Swapping residues in an antibody against a bacterial DUF4440 protein

The target is a bacterial DUF4440 domain-containing protein: MSGAGLPADAALAAGLEVLERALHAPAVRADPERLDALLDEDFSEIGSSGQCYGRDAALQEIPLERAQVLIESEQYAVWLLADGLAQVRYRSRHYLDGQPQGWVLRSSLWRRHGDGWRMLFHQGTPEAR

The starting binder is an antibody Fv: VH: QVQLQHSGGGLEQPGGSLRISCAASGFTFSDYAMSWVRQAPGKGLQWVSTILARDDDTHYADSVRGRFTVSRDTSKNMVYLQMNSLRVEDTALYYCVKEGWRSNFWGQGTLVTVSS VL: DIQMTQSPATLSVSPGETVTLSCRASQSIGYVLAWYRHKAGQAPMILVSGKNKRASGAPARFSGSGYGTEFTLTITSLQSEDFAVYYCLQNREFPFTFGQGTKVEVK

In silico complex, binder last:
Amino acid sequence: MSGAGLPADAALAAGLEVLERALHAPAVRADPERLDALLDEDFSEIGSSGQCYGRDAALQEIPLERAQVLIESEQYAVWLLADGLAQVRYRSRHYLDGQPQGWVLRSSLWRRHGDGWRMLFHQGTPEAR
Amino acid sequence: QVQLQHSGGGLEQPGGSLRISCAASGFTFSDYAMSWVRQAPGKGLQWVSTILARDDDTHYADSVRGRFTVSRDTSKNMVYLQMNSLRVEDTALYYCVKEGWRSNFWGQGTLVTVSS
Amino acid sequence: DIQMTQSPATLSVSPGETVTLSCRASQSIGYVLAWYRHKAGQAPMILVSGKNKRASGAPARFSGSGYGTEFTLTITSLQSEDFAVYYCLQNREFPFTFGQGTKVEVK
């Protein structure tokens, strides 16, 4: 953690938190075009189950979620690792049909794309109890 | 090169069972949903089933739910459709489909005929 | 289940003409619709999906329009390979459903 980069300035940190939270919003998750705009062309993720997923699966399958999935998140910290590369760290939990699941520690890499940012990588790790 | 090679088609009696297969190559098999789509003689396309990349979740058309099972073996890059309690209306050319964002790939299909 | 209804059932046209095919969904599917061309003896080919996004390898003469329940596919300057059957597919929710098809044939 220390030595990974500089803390992002307040404007960048707030902006990336907004983008991360947009990917949690049910309306965005239901819309493949909005997901497409937020995911880097090289996007990949490691889910909290340990399974790896690519961009195509995310764009195709997230909008098909049947269960009411609500995501609660907190404790955001944003680091600028290099010019055009930032890390967003936080914890989240899902509510599946109104039932809270366990907390998951999250790390996302965001890469600059034109005047904005797109998510390059996401990983979740179940929080230790 | 994406390739989908079909096998397992043929003739069966109503009430019988048949398993059709699709061998995949040229892509990371576990990263993509796979679907079955069929076309009965003189009819249009009908979606049959999908197995999702995320958690191998399975979905079926109402006309086959409870009778057909889609599955896959990632170690062999194979997708399967187990067809039980076959009916005459299941007679069709069955296509294996690799799903993708704004792009998909279709096999050439395998014919399943159900008749007494 | 969402039903997809295509019109017309058959369209007789000459090469070089511009045509418009229609697809109607029984309930809103937003933009989540794809168009396919299916030539006899070949696998179906995806042409256009979403907000008029042409699929990789699909010719520029194909374009889609629509939102909600009403959708169209426009083919400008019909070529010989375009005399085929066209399907719309909703993949907004399971079960996925195709329209019954529109046959485009030479006049």

The site is mostly helical, spanning parts of R29 to D36 and S49 to L64. It mixes acids (E33, D36, D56, E61) with hydrophobic side chains (P32, Y53, L59, L64). Target residues have no prefix, while H: and L: mark the antibody's heavy and light chains, each numbered sequentially. All structures and binding outcomes here are computer predictions, not measurements.

The starting design is our first reference. Its H:R54, in CDR-H2, forms a salt bridge with E45, lies against Y53, A57 and E61, and makes a backbone hydrogen bond to E61, while L:E93 only grazes L64. What should we expect from H:R54Y/L:E93V? Predicted binding is far weaker. No reliable pose emerges, though losing a positive charge beside an acidic surface is a plausible cost.

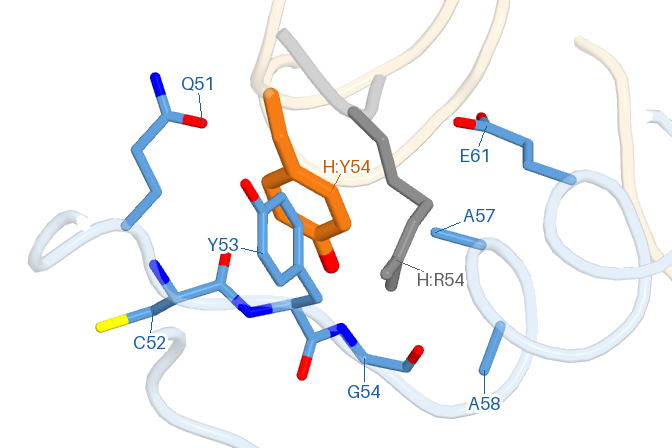
H:R54Y is overlaid on the reference pose near Y53, A57 and E61, with the old side chain gray, the new one orange and target residues blue. Throughout, dashed lines are the polar contacts of just the one model drawn; the description keeps to bonds found in a majority of the models.

In CDR-H3, H:W101 covers P32, D36, D56 and L59 and hydrogen bonds to D36. How does H:W101L/L:E93L fare? The calculation disfavors it. H:L101 meets D56, L59 and Q60 but leaves P32 and D36, and L:L93 still just brushes L64. The salt bridge to E33 passes from H:R102 to L:K51. Leucine may be too small to span this patch.

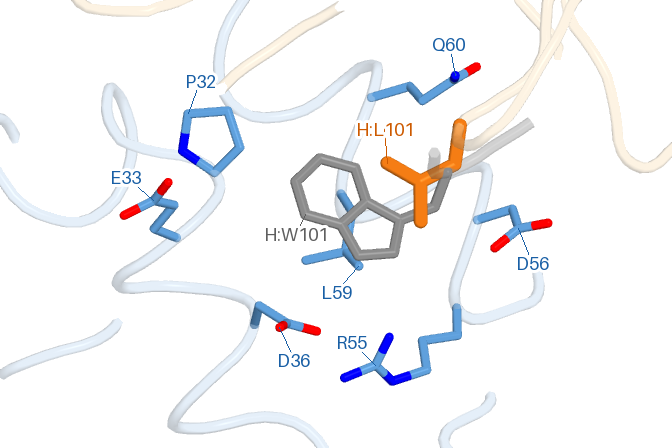
H:W101L is shown among P32, D36, D56, L59 and Q60.

What if that tryptophan becomes tyrosine, in H:S30N/H:W101Y, given that H:S30 has no lasting contact? This pair is strongly disfavored. The antibody cannot be placed with confidence, so contacts cannot tell us which swap is responsible.

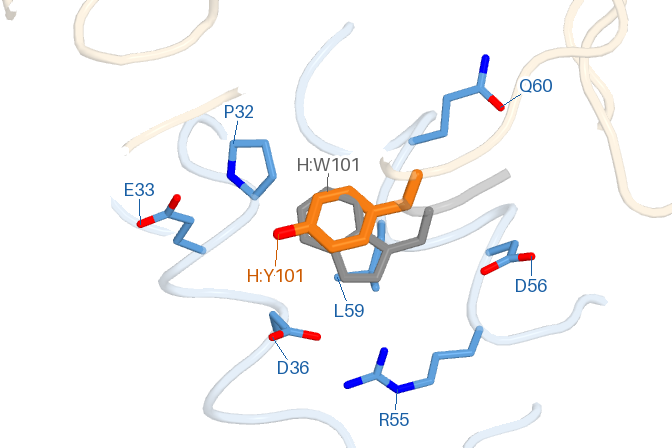
H:W101Y is shown with P32, D36, D56 and L59.

H:L52 rests on E61, and L:F96 on L64. What comes of H:L52S/L:F96Q? Predicted binding is much weaker, with no dependable pose. Both swaps trade hydrophobic surface for smaller polar groups, which probably sacrifices packing.

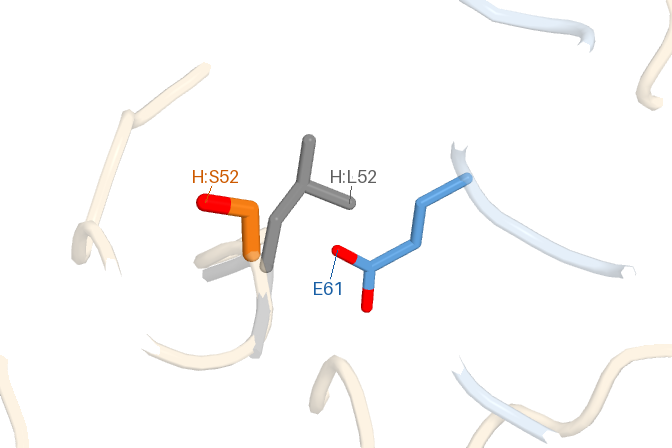
H:L52S is overlaid on the reference pose beside E61.

H:L52N/H:R54Y changes two residues that both touch E61. How does the calculation respond? It disfavors them heavily and leaves the pose uncertain. Tyrosine at H:54 has now appeared in two poor pairs, suggesting that the arginine matters.

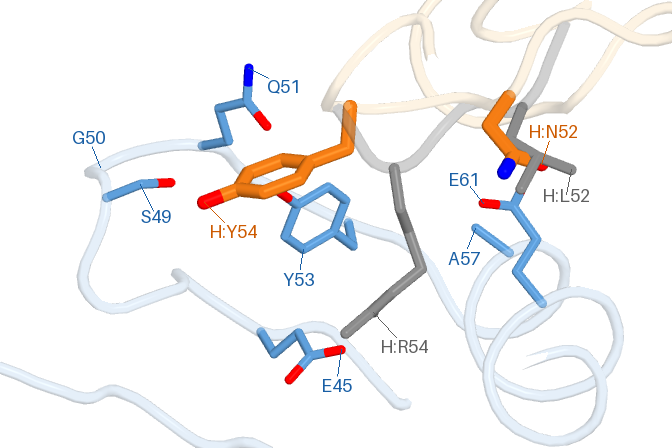
H:L52N/H:R54Y is overlaid on the reference pose near E45, Y53, A57 and E61.

What about H:L52F/H:W101Y, which replaces the leucine on E61 and the tryptophan over P32 and L59? Predicted binding is stronger, and this becomes the reference. H:F52 reaches L64 as well as E61, while H:Y101 keeps P32, D36 and L59 and hydrogen bonds to the P32 backbone. H:R54 gains I62 and L:Y31 gains E33, though L:R92 loses its bond to the P63 backbone. The larger ring at H:52 may fill space that leucine leaves open. Since the same tyrosine fares badly alongside H:S30N, its partner swap seems to matter.

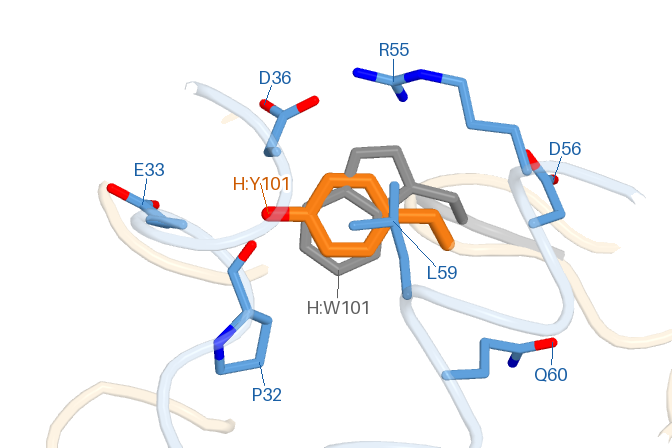
H:W101Y is shown beside P32, E33, D36 and L59.

H:D31, in CDR-H1, touches G54, and H:D56 has no steady partner. What does H:D31E/H:D56G do? Predicted binding hardly moves, so the reference stays. The longer H:E31 lies against Y53, H:G56 remains free of contact, and H:R54 adds a backbone hydrogen bond to Y53. New contacts need not bring a net gain.

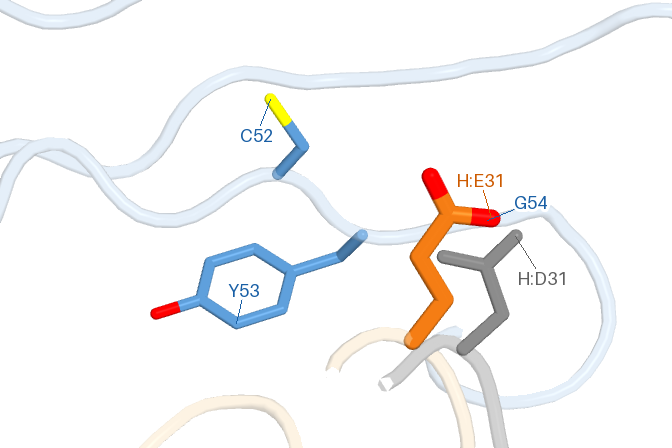
H:D31E is shown with C52, Y53 and G54.

H:G100 makes a backbone hydrogen bond to Q60, and H:Y101 sits over P32, D36 and L59. Where does H:G100F/H:Y101R take us? To weaker predicted binding. H:R101 touches L59 and forms a salt bridge with D56 but gives up P32 and D36. H:F100 only skims Q60, and H:E99 ends up near the like-charged D56. One new salt bridge apparently cannot repay these costs.

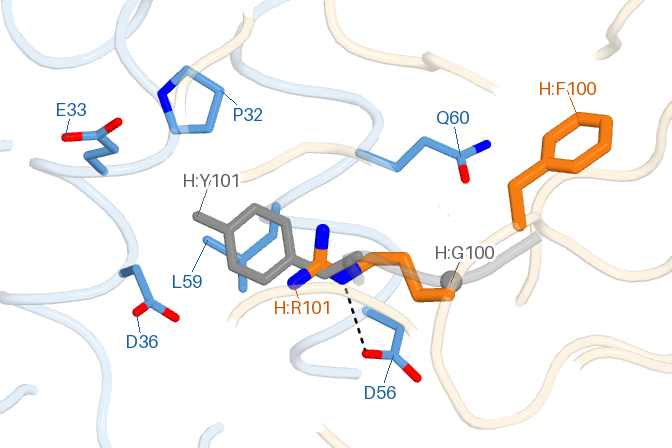
H:G100F/H:Y101R is shown among P32, D36, D56, L59 and Q60.

H:R54 now lies along Y53, A57, E61 and I62, whereas L:R92 scarcely reaches A30 and L64. What happens with H:R54F/L:R92M? It is sharply disfavored, and no trustworthy pose results. Removing two positive charges may suit this acidic site poorly.

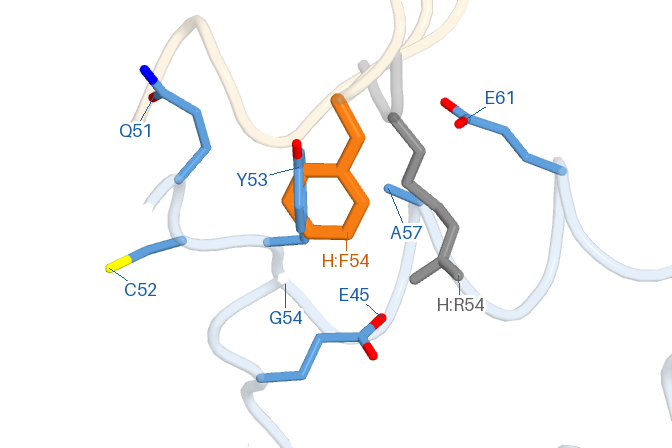
H:R54F is overlaid on the reference pose near Y53, A57 and E61.

And H:F52Y/H:R54Y, which changes that same arginine along with the ring on E61 and L64? Again predicted binding is far weaker, with the placement unresolved. The added hydroxyl at H:52 could be hard to bury, but the recurring suspect is a ring in place of H:R54.

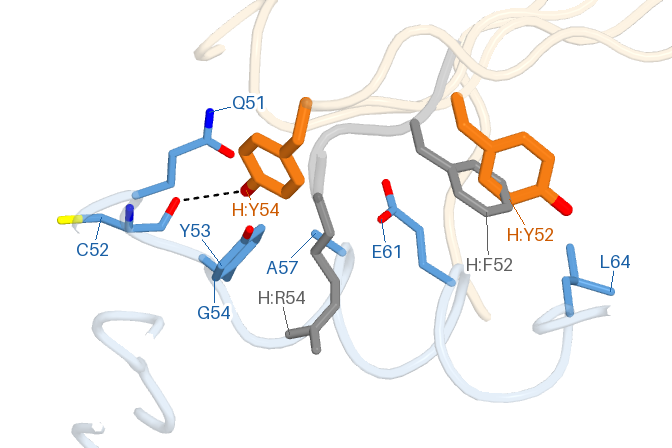
H:F52Y/H:R54Y is shown with Y53, A57, E61 and L64.

H:E99, in CDR-H3, leans on Q60, and H:D31 on G54. Does H:D31E/H:E99N shift anything? The calculation has no real preference, and the reference stands. H:E31 only brushes G54 and A57, and H:N99 only brushes Q60, suggesting that close packing at H:99 is dispensable.

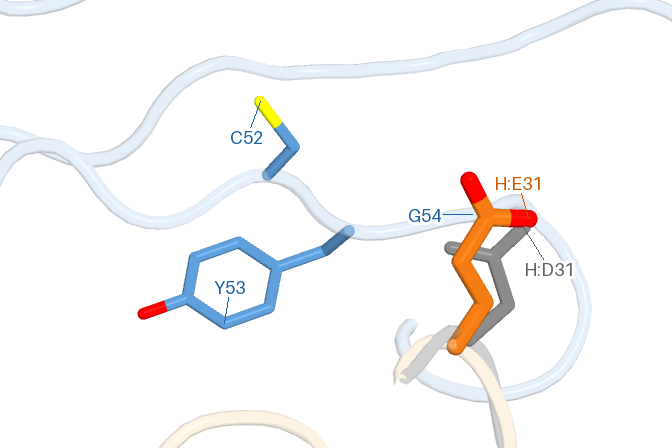
H:D31E is shown beside C52, Y53 and G54.

H:A33 lightly touches Q60 and E61. What if it changes together with the glutamate on Q60, in H:A33S/H:E99W? Predicted binding is about the same, and neither swap is kept. Yet H:S33 hydrogen bonds to E61, H:W99 both covers and bonds to Q60, H:Y101 bonds to E33, and L:V32 meets P32. The new hydrogen bonds may merely replace ones made with water.

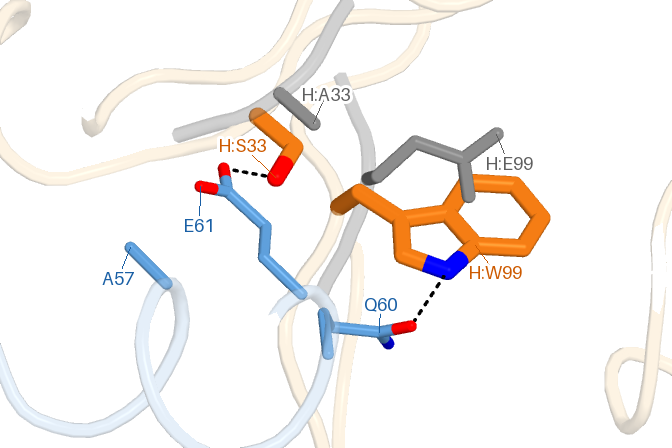
H:A33S/H:E99W is shown with A57, Q60 and E61.

H:D57, in CDR-H2, has no stable contact, and H:D31 still touches G54. What do you expect of H:D31E/H:D57S? Predicted binding is far stronger, making this the new reference. H:E31 rests on Y53, H:S57 has no steady partner, and L:Y31 loses E33, so these contacts do not explain the gain. Because H:D31E appears in two neutral rounds, H:D57S or the combination is the likelier cause, perhaps through less negative charge near an acidic target.

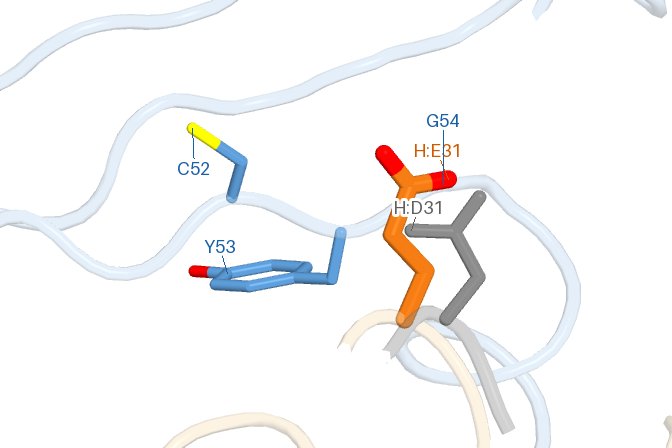
H:D31E is shown next to C52, Y53 and G54.

In this reference H:Y101 covers P32, D36 and L59, hydrogen bonds to E33 and makes a backbone bond to D56, while H:R102 forms salt bridges with E33 and D36. How does H:Y101F/H:R102P compare? The calculation strongly disfavors it. H:F101 keeps only P32 and L59, H:P102 has no lasting contact, and H:E99 loses its bond to Q60. L:K51 gains a backbone bond to E33 and L:K53 a salt bridge with D36, apparently too little to compensate. Proline may also distort the loop.

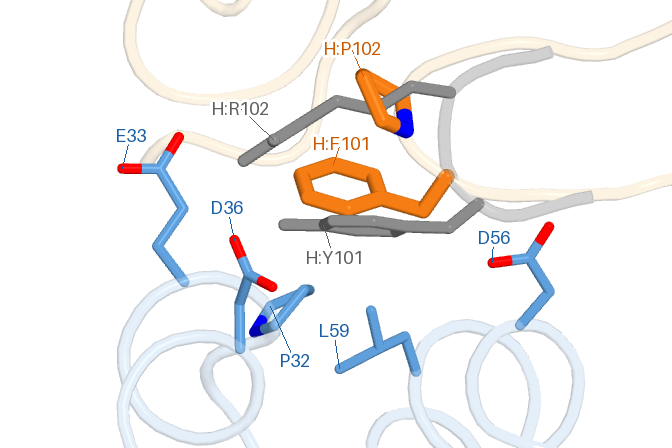
H:Y101F/H:R102P is shown among P32, E33, D36 and L59.

H:Y32 lies against D56, and L:N91 just reaches L64. What follows from H:Y32F/L:N91F? Predicted binding is essentially unchanged, and the reference holds. Both new rings keep the old contacts, while H:R54 gains a salt bridge with E65 and H:Y101 loses D36. The hydroxyl of H:Y32 seems to add little.

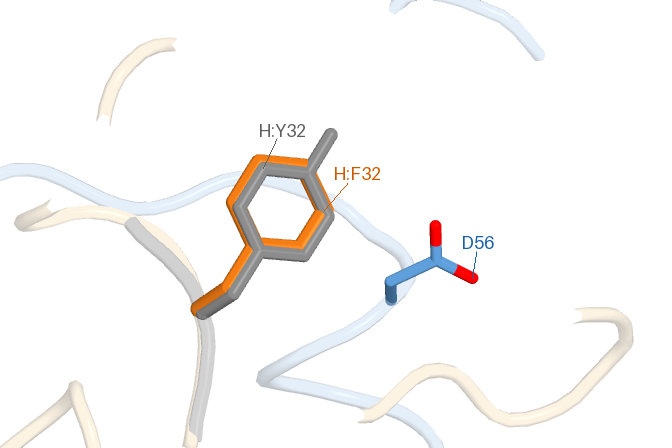
H:Y32F is shown beside D56.

The best design carries H:D31E/H:L52F/H:D57S/H:W101Y and has far stronger predicted binding than the start, with a confidently modelled interface: VH: QVQLQHSGGGLEQPGGSLRISCAASGFTFSEYAMSWVRQAPGKGLQWVSTIFARDDSTHYADSVRGRFTVSRDTSKNMVYLQMNSLRVEDTALYYCVKEGYRSNFWGQGTLVTVSS VL: DIQMTQSPATLSVSPGETVTLSCRASQSIGYVLAWYRHKAGQAPMILVSGKNKRASGAPARFSGSGYGTEFTLTITSLQSEDFAVYYCLQNREFPFTFGQGTKVEVK

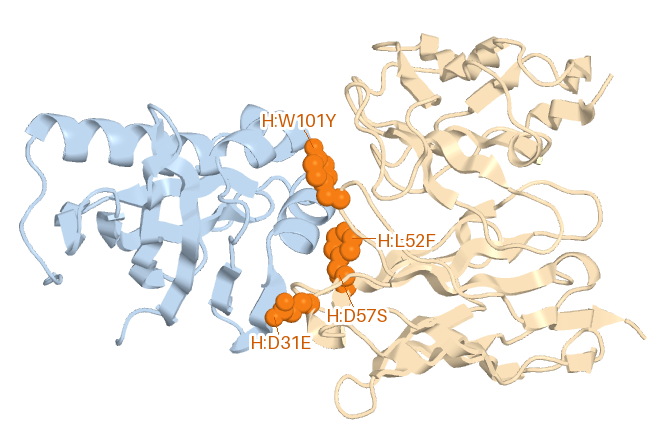
The whole complex shows the target in pale blue and the antibody in pale orange, with the side chains changed from the start as orange spheres.

So what does this target want? The predictions favor a binder led by CDR-H2 and CDR-H3. In CDR-H2 they favor phenylalanine at H:52 against E61 and L64, and arginine at H:54 along Y53, A57, E61 and I62. In CDR-H3 they favor glycine at H:100, a ring that can hydrogen bond at H:101, and arginine at H:102 facing E33 and D36. Neutral serine at H:57 is favored together with glutamate at H:31, and the rings of L:F94 and L:F96 cover L64. H:32, H:33 and H:99 appear more tolerant.

The calculation disfavors designs with a ring at H:54, small polar residues at H:52, leucine or arginine at H:101, or proline at H:102. Since every round pairs two swaps, each of these single-position lessons remains an inference.